# Nanobody mutations against a bacterial GIY-YIG domain protein

The target is a bacterial protein containing a GIY-YIG domain. Its site combines an exposed stretch of β-strand with neighbouring helices, presenting backbone groups, aromatic side chains and several charges.

Target sequence: MNRAWIYIVLCSDGSYYVGSTTDLEQRINDHNSSRYEGYTSSRLPVKLLWSSEFSDIRYAFEYERKIKKWSRAKKEALMRGDYDLLHILSRSTAMKERRSV

Starting nanobody sequence: QVQLQESGGGLVQPGGSLRLSCAASGFTFSLFNMYWVRQAPEKGLEWVSTIYISGDTTYYKDSVKGRFTVSRDNAKNTLYLQMNSLKPEDAAQYYCATNLGGPIGTLYRGQGTQVTVSS

The predicted pose of the binder on its target:
Amino acid sequence: MNRAWIYIVLCSDGSYYVGSTTDLEQRINDHNSSRYEGYTSSRLPVKLLWSSEFSDIRYAFEYERKIKKWSRAKKEALMRGDYDLLHILSRSTAMKERRSV
Amino acid sequence: QVQLQESGGGLVQPGGSLRLSCAASGFTFSLFNMYWVRQAPEKGLEWVSTIYISGDTTYYKDSVKGRFTVSRDNAKNTLYLQMNSLKPEDAAQYYCATNLGGPIGTLYRGQGTQVTVSS
Repeated sequence: MNRAWIYIVLCSDGSYYVGSTTDLEQRINDHNSSRYEGYTSSRLPVKLLWSSEFSDIRYAFEYERKIKKWSRAKKEALMRGDYDLLHILSRSTAMKERRSV
Repeated sequence: QVQLQESGGGLVQPGGSLRLSCAASGFTFSLFNMYWVRQAPEKGLEWVSTIYISGDTTYYKDSVKGRFTVSRDNAKNTLYLQMNSLKPEDAAQYYCATNLGGPIGTLYRGQGTQVTVSS
């Protein structure tokens, strides 16, 4: 299985954390069992709010780095699917013909 | 393989109601936010509603708030859109969509189901 994920979680202090992984369910479990050191370990529990799946882990790393730097408003627009705002902020064309990898 | 199949569209009179369904397969439905989008001839694709992974958090386009209700059943891998008090401007092809396999800011969607509102 060559799946890769970007995800956004809500932390206990109301902040967002952006990460990437090859096993989303295990990674969320690791966060909430204190087996993942870092930003979230003092802000448990975390709640999965959003994810996106890729067939190429390099895209997941690239997008994680970009999205991590986004403002709270941009992250919320992404999660909500606000395509007008996403178009302004991301340069990607919103809502096209069906695509699959 | 990933599939999204919308159903429940049809012809209704203004003020009528329809319930759309979206059957999902080929991915872990419970890990993805789900979206309803629609396309009318003059407007291109338009976002309608969002429901988060847990089902607890929902968002709506202003013009449909109070009339449309999005819901999901993660055990059945199904997304729903209850549309009440339908207006002629709601007539469109309706699609369910999610974040699969594409660049950030693009969505994977089904073939859609047609909603027609006529007096």

All structures and outcomes here come from computation, and none from experiment. Residues are numbered sequentially along each chain, not by an antibody scheme. Each round mutates the parent, meaning the best design so far.

## Round 1: Y52F and I104N

When Y52F and I104N are introduced into the starting design, predicted binding weakens. In CDR2, Phe52 rests against target Leu49 and Met79 just as tyrosine does. In CDR3, Ile104 contacts a hydrophobic patch of target Trp50, Phe54, Tyr63 and Ile67, whereas Asn104 keeps only Tyr63, and the pose shifts. Lost nonpolar packing is the likelier cause, though the mutations are not separated. Both are dropped.

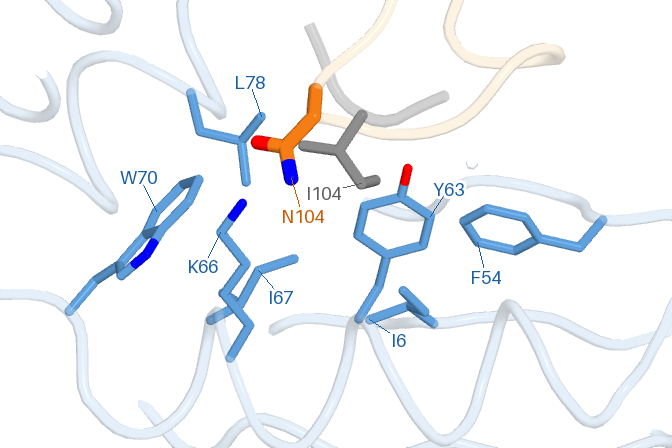
I104N, with the old side chain gray, the new one orange, and target residues including Phe54, Tyr63 and Ile67 blue. Here and below, any dashes link polar atoms that lie close in one sampled model; a bond that most other predictions lack is treated as absent in the text.

## Round 2: D56N and G105S

Introducing D56N and G105S sharply decreases predicted affinity. In the parent, Asp56 only grazes target Lys47, and Gly105 lies lightly against target Leu86 and Ser92 through Met95. The variant cannot be placed reliably. The lost charge may matter, or CDR3 may need glycine's small size and backbone freedom. The parent stays.

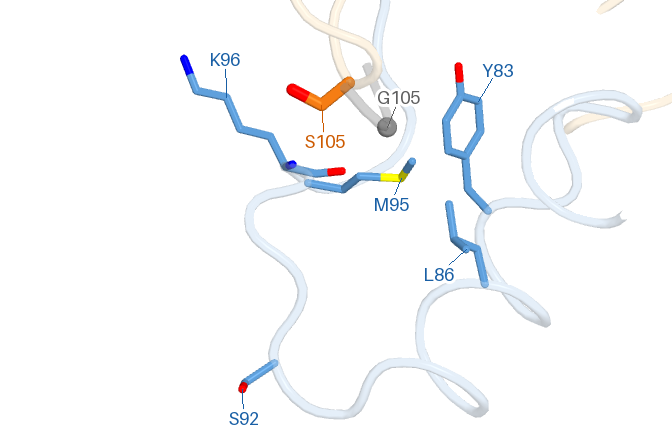
G105S beside target Tyr83, Leu86, Ser92, Met95 and Lys96.

## Round 3: A97L

The binder with A97L is a far weaker predicted hit than the parent. Its Ala97, at the base of CDR3, has no consistent target contact, and the leucine variant yields no dependable complex. Contacts do not explain the loss, though a larger side chain might disturb the loop's footing. Alanine is retained.

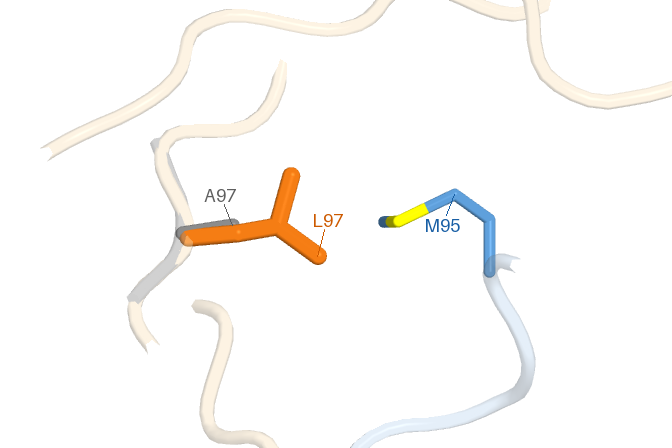
A97L near target Met95, with the variant laid onto the parent's pose.

## Round 4: S30R, F32Y, I53N and S54E

Following S30R, F32Y, I53N and S54E, the target is expected to be bound better than by the parent. In CDR1, Ser30 has no regular partner, while Arg30 forms a salt bridge with target Glu25. Binder Phe32 lies against target Trp5 and Glu53, and tyrosine, with its added hydroxyl, hydrogen-bonds to both.

In CDR2, Asn53 trades isoleucine's packing against target Leu48, Leu49 and Trp50 for a hydrogen bond to the Leu48 backbone. Binder Glu54 turns serine's faint contact with target Lys47 into a salt bridge. As the pose shifts, binder Asp56 also pairs with that lysine. Better polar complementarity plausibly explains the gain, but this round credits no single mutation. All four carry forward.

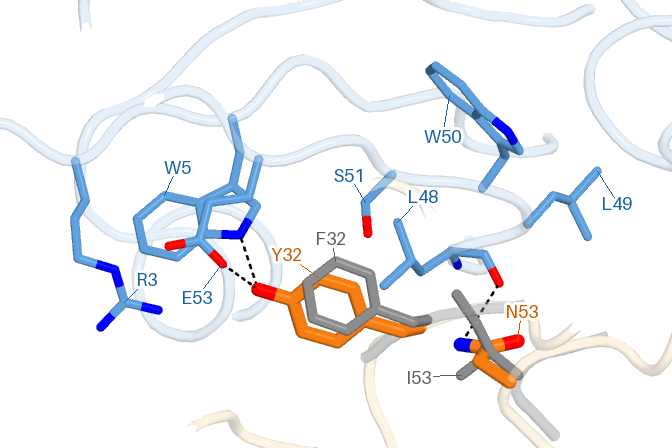
F32Y and I53N among target residues including Trp5, Leu48, Leu49 and Glu53.

## Round 5: L31K and Y59W

Taken together, L31K and Y59W appear to disfavor predicted binding strongly. In CDR1, Leu31 nestles against target Leu24 and Leu48 and hydrogen-bonds through its backbone to target Ser51. Lysine instead puts a positive charge near target Arg3. In CDR2, Trp59 keeps tyrosine's contact with target Arg80. The pose moves, costing the binder its Arg30 salt bridge and Tyr32 hydrogen bonds. Disruption around CDR1 points to the lysine without proving it responsible. Neither mutation is kept.

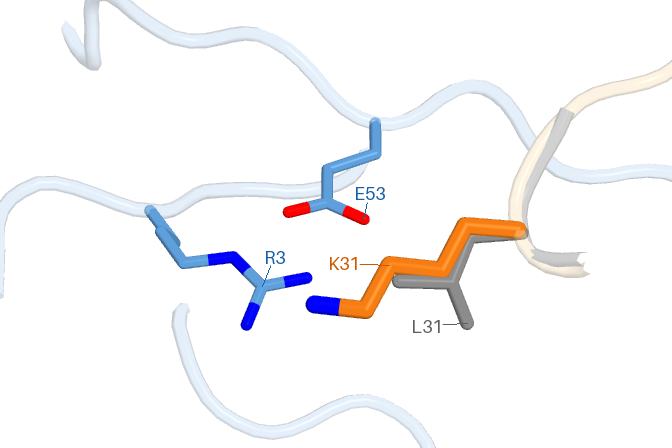
L31K near target Arg3 and Glu53, with the parent laid onto the new pose.

## Round 6: G102D and I104T

When G102D and I104T enter the parent's CDR3, modelled binding improves. Binder Gly102 only brushes target Glu53 and Phe54, whereas aspartate sits against target Tyr63 and hydrogen-bonds to it. The binder's smaller Thr104 leaves much of the hydrophobic patch, touching target Tyr63 and Trp70. In the shifted pose, binder Pro103 takes over packing against target Trp50 and Phe54. The patch thus stays covered, which may distinguish this result from round 1. Both mutations carry forward.

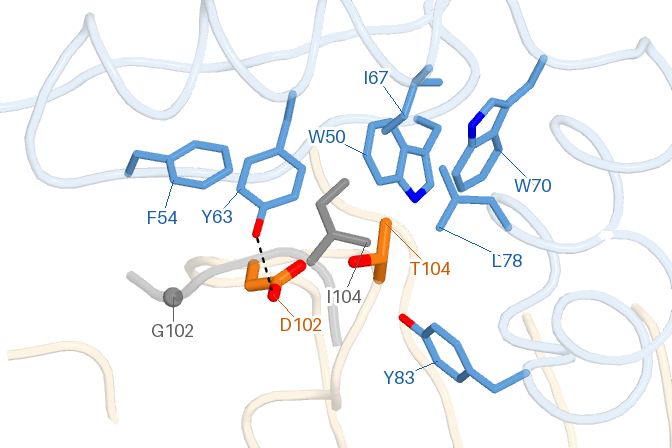
I104T and G102D with target residues including Trp50, Phe54, Tyr63 and Trp70.

## Round 7: R30T

Introducing R30T decreases predicted affinity. The binder's Arg30 reaches target Glu25 from CDR1, but the short, neutral threonine finds no lasting contact. As a lone mutation, this supports a contribution from the salt bridge gained in round 4. Arginine stays.

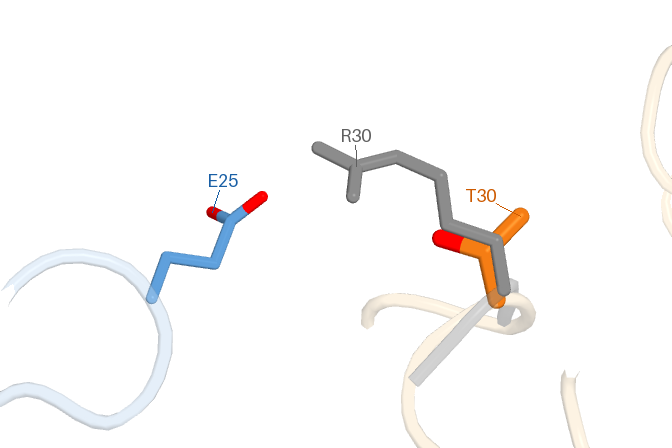
R30T next to target Glu25.

## Round 8: R30E

The binder with R30E is a much weaker predicted hit than the parent. An acid replaces the arginine that pairs with target Glu25, and no trustworthy pose emerges. The order of outcomes fits electrostatics: a positive side chain does best, a neutral one forfeits the attraction, and a negative one probably adds repulsion. The parent is unchanged.

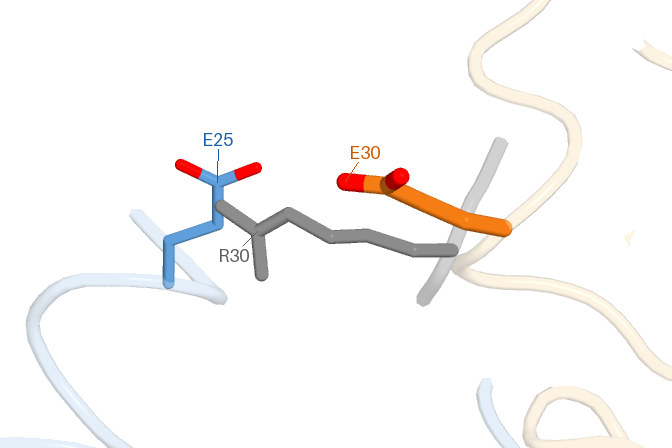
R30E next to target Glu25.

## Round 9: N33F and Y59E

Following N33F and Y59E, the target is expected to be bound far worse than by the parent. In CDR1, Asn33 hydrogen-bonds to the backbone of target Leu49 and Met79, while Tyr59 in CDR2 leans on target Arg80. The variant has no reliable placement. Phenylalanine cannot replace the amide's hydrogen bonds, and glutamate gives up an aromatic surface even though its charge might suit arginine. Either could be responsible, and both are discarded.

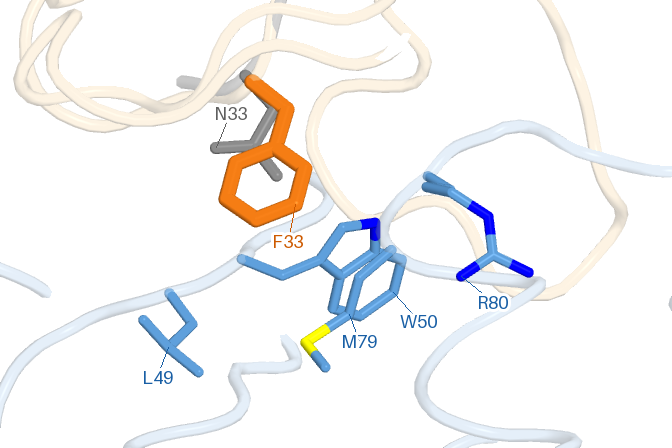
N33F among target Leu49, Trp50, Met79 and Arg80, with the variant laid onto the parent's pose.

## Round 10: Y52F and D102S

As a pair, Y52F and D102S appear to disfavor modelled binding. Binder Phe52 again preserves the contacts with target Leu49 and Met79. Binder Ser102 loses aspartate's hydrogen bond and packing with target Tyr63 and merely skims target Phe54. The backbone of binder Pro103 also loses its hydrogen bond to target Tyr83. The visible losses lie in CDR3, suggesting that the serine is the cause. Neither mutation advances.

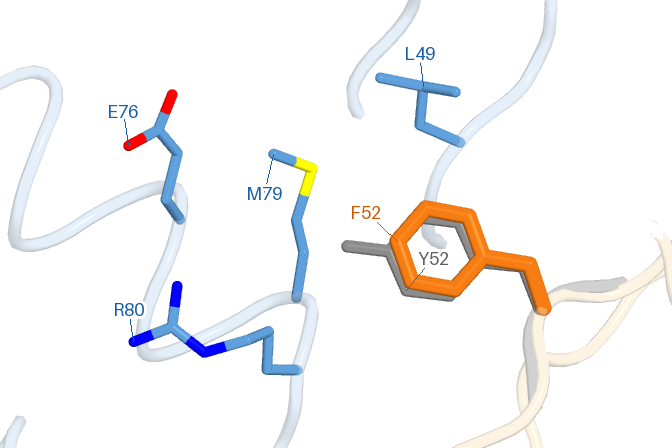
Y52F with target Leu49, Glu76, Met79 and Arg80.

## Round 11: Y52F and T104M

When Y52F and T104M are introduced, predicted binding is essentially unchanged. Binder Phe52 keeps the same neighbours. Where the binder's Thr104 touches target Tyr63 and Trp70, flexible methionine reaches Phe54, Tyr63 and Ile67. Meanwhile, binder Asp102 switches its hydrogen bonding from target Tyr63 to Ser55, and binder Asn33 loses its bond to target Met79. Gains and losses may cancel, and the parent stays.

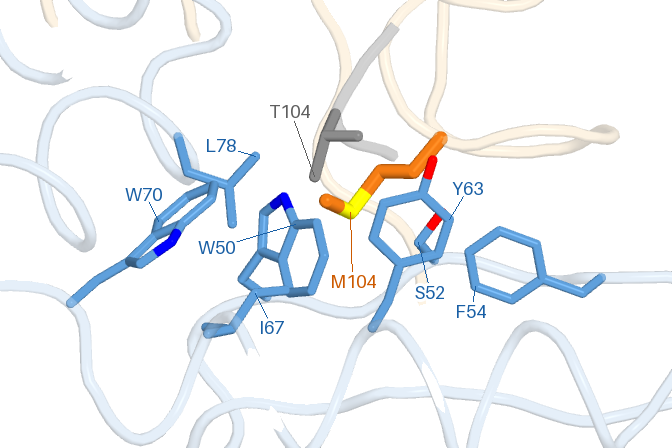
T104M with target residues including Phe54, Tyr63, Ile67 and Trp70, the parent laid onto the new pose.

## Round 12: T104W

Introducing T104W lowers computed affinity. The tryptophan spreads across target Ile6, Trp50, Phe54, Tyr63, Ile67 and Leu78, a much broader surface than threonine covers. However, the hydrogen bond from binder Pro103 to target Tyr83 disappears. The rigid ring may gain its packing at the expense of the loop's fit, so more contact need not mean a better design. Threonine is retained.

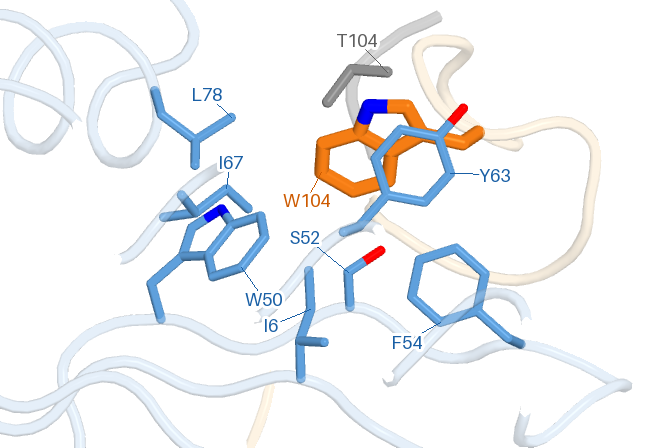
T104W with target residues including Trp50, Phe54, Tyr63 and Leu78, the parent laid onto the new pose.

## Round 13: D102Y and P103L

The binder with D102Y and P103L is predicted to be a far weaker hit than the parent. Its Tyr102 gives up aspartate's hold on target Tyr63 and hardly reaches target Phe54. Its Leu103 covers target Trp50, Phe54 and Tyr63 as proline does, but lacks the backbone hydrogen bond to target Tyr83. Losing these polar links together with proline's rigidity could explain the large drop. Both mutations are dropped.

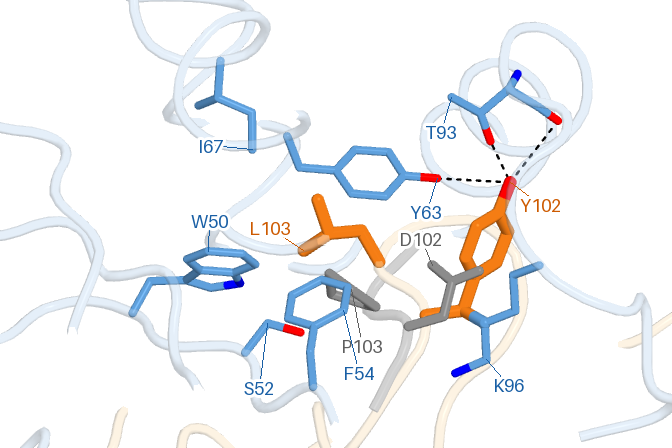
P103L and D102Y with target residues including Trp50, Phe54 and Tyr63.

## Round 14: N53P

Following N53P, the target is expected to be bound less well than by the parent. In CDR2, Asn53 hydrogen-bonds to the backbone of target Leu48, while proline offers only nonpolar contact with target Leu49. Proline cannot donate a hydrogen bond and may also constrain the loop unfavorably. Asparagine stays.

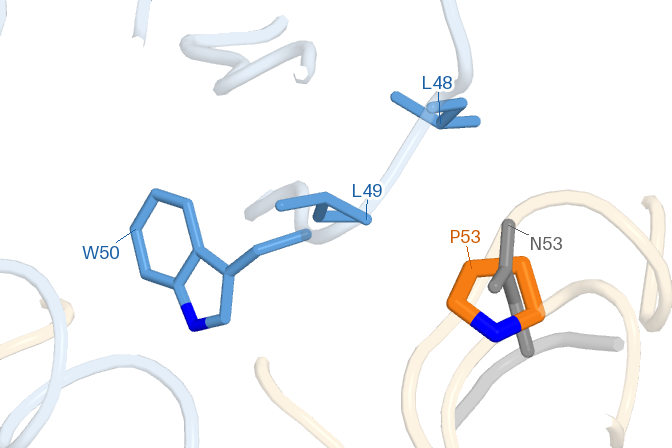
N53P beside target Leu48, Leu49 and Trp50.

## Round 15: N33Y

Taken on its own, N33Y appears to disfavor predicted binding strongly. The small CDR1 amide that bonds to the backbone of target Leu49 and Met79 becomes a large ring, and no credible complex results. Phenylalanine here accompanies a similar loss in round 9, so aromatic bulk, with or without a hydroxyl, probably does not fit. The parent stands.

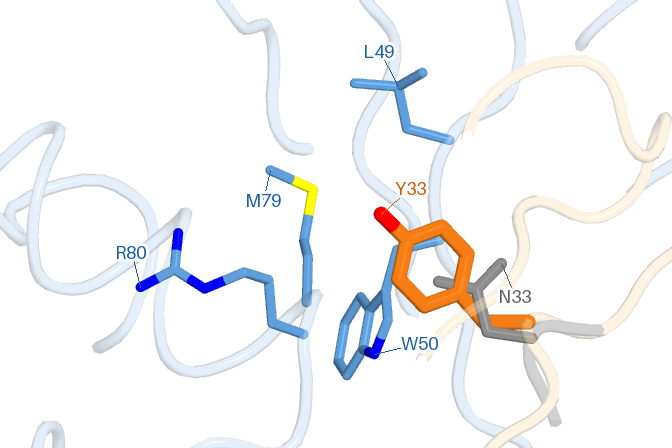
N33Y among target Leu49, Trp50, Met79 and Arg80.

## Round 16: D102S

When D102S alone is introduced, modelled binding weakens. As in round 10, serine loses the interactions with target Tyr63, and binder Pro103 no longer hydrogen-bonds to target Tyr83. This mutation therefore causes a decline without Y52F. Aspartate's reach and hydrogen-bond-accepting carboxylate may help seat the loop, and it is kept.

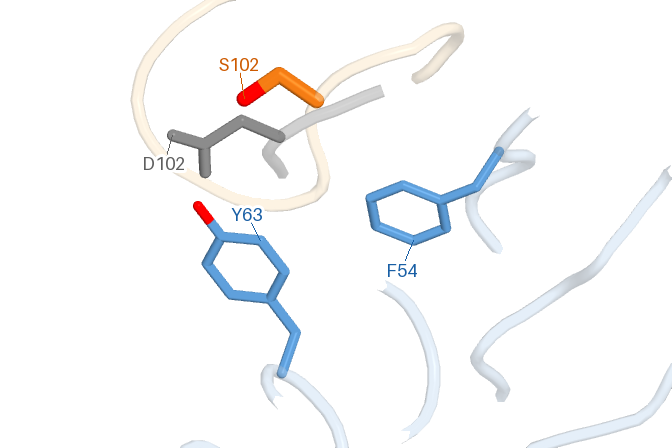
D102S near target Phe54 and Tyr63.

## Round 17: T106G

Introducing T106G increases predicted affinity. In CDR3, Thr106 has no persistent target contact, and glycine only grazes target Tyr83. Nearby, binder Pro103 exchanges contact with target Phe54 for Leu78. Direct contacts explain little, but glycine may let the loop settle more comfortably. The mutation carries forward.

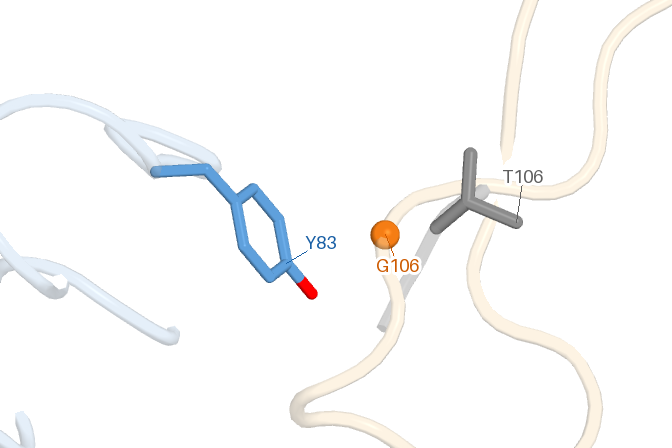
T106G near target Tyr83.

## The resulting design

The best design combines S30R, F32Y, I53N, S54E, G102D, I104T and T106G. Its predicted binding is far better than that of the starting nanobody, and its interface is modelled with confidence.

Final sequence: QVQLQESGGGLVQPGGSLRLSCAASGFTFRLYNMYWVRQAPEKGLEWVSTIYNEGDTTYYKDSVKGRFTVSRDNAKNTLYLQMNSLKPEDAAQYYCATNLGDPTGGLYRGQGTQVTVSS

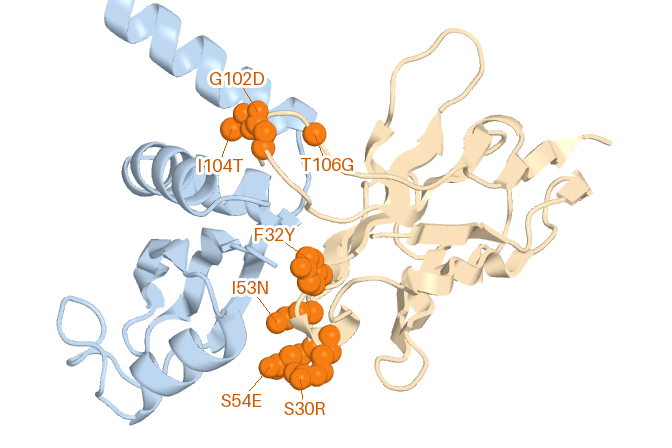
The final complex, with the target pale blue, the binder pale orange, and side chains that differ from the start as orange spheres.

## What this target wants from a binder

The predictions favor complementary charges in CDR1 and CDR2. Binder Arg30 opposite target Glu25 has direct support from single mutations. Binder Glu54 and Asp56 both pair with target Lys47, although neither is tested alone.

Along the target's strand, they favor compact hydrogen-bonding side chains: binder Asn33 and Asn53 each outperform their single replacements, though the latter's bond is not evident in the final model. Around them, binder Leu31 supplies nonpolar contact with target Leu24, binder Tyr32 bonds to target Trp5 and Glu53, and binder Tyr35, Trp47, Thr50, Tyr52 and Tyr59 engage the region of target Met79 and Arg80.

In CDR3, they favor Asp102 against target Tyr63, Pro103 over the target's hydrophobic patch, a modest side chain such as threonine at binder position 104, and glycine at 106. Methionine at 104 is tolerated alongside Y52F.

The predictions argue against an acid at binder position 30, an aromatic ring at 33, proline at 53, leucine at 97, serine at 102 and tryptophan at 104. Lysine at 31 and replacements of Pro103 or Gly105 in the binder also look risky, on the less direct evidence of paired mutations.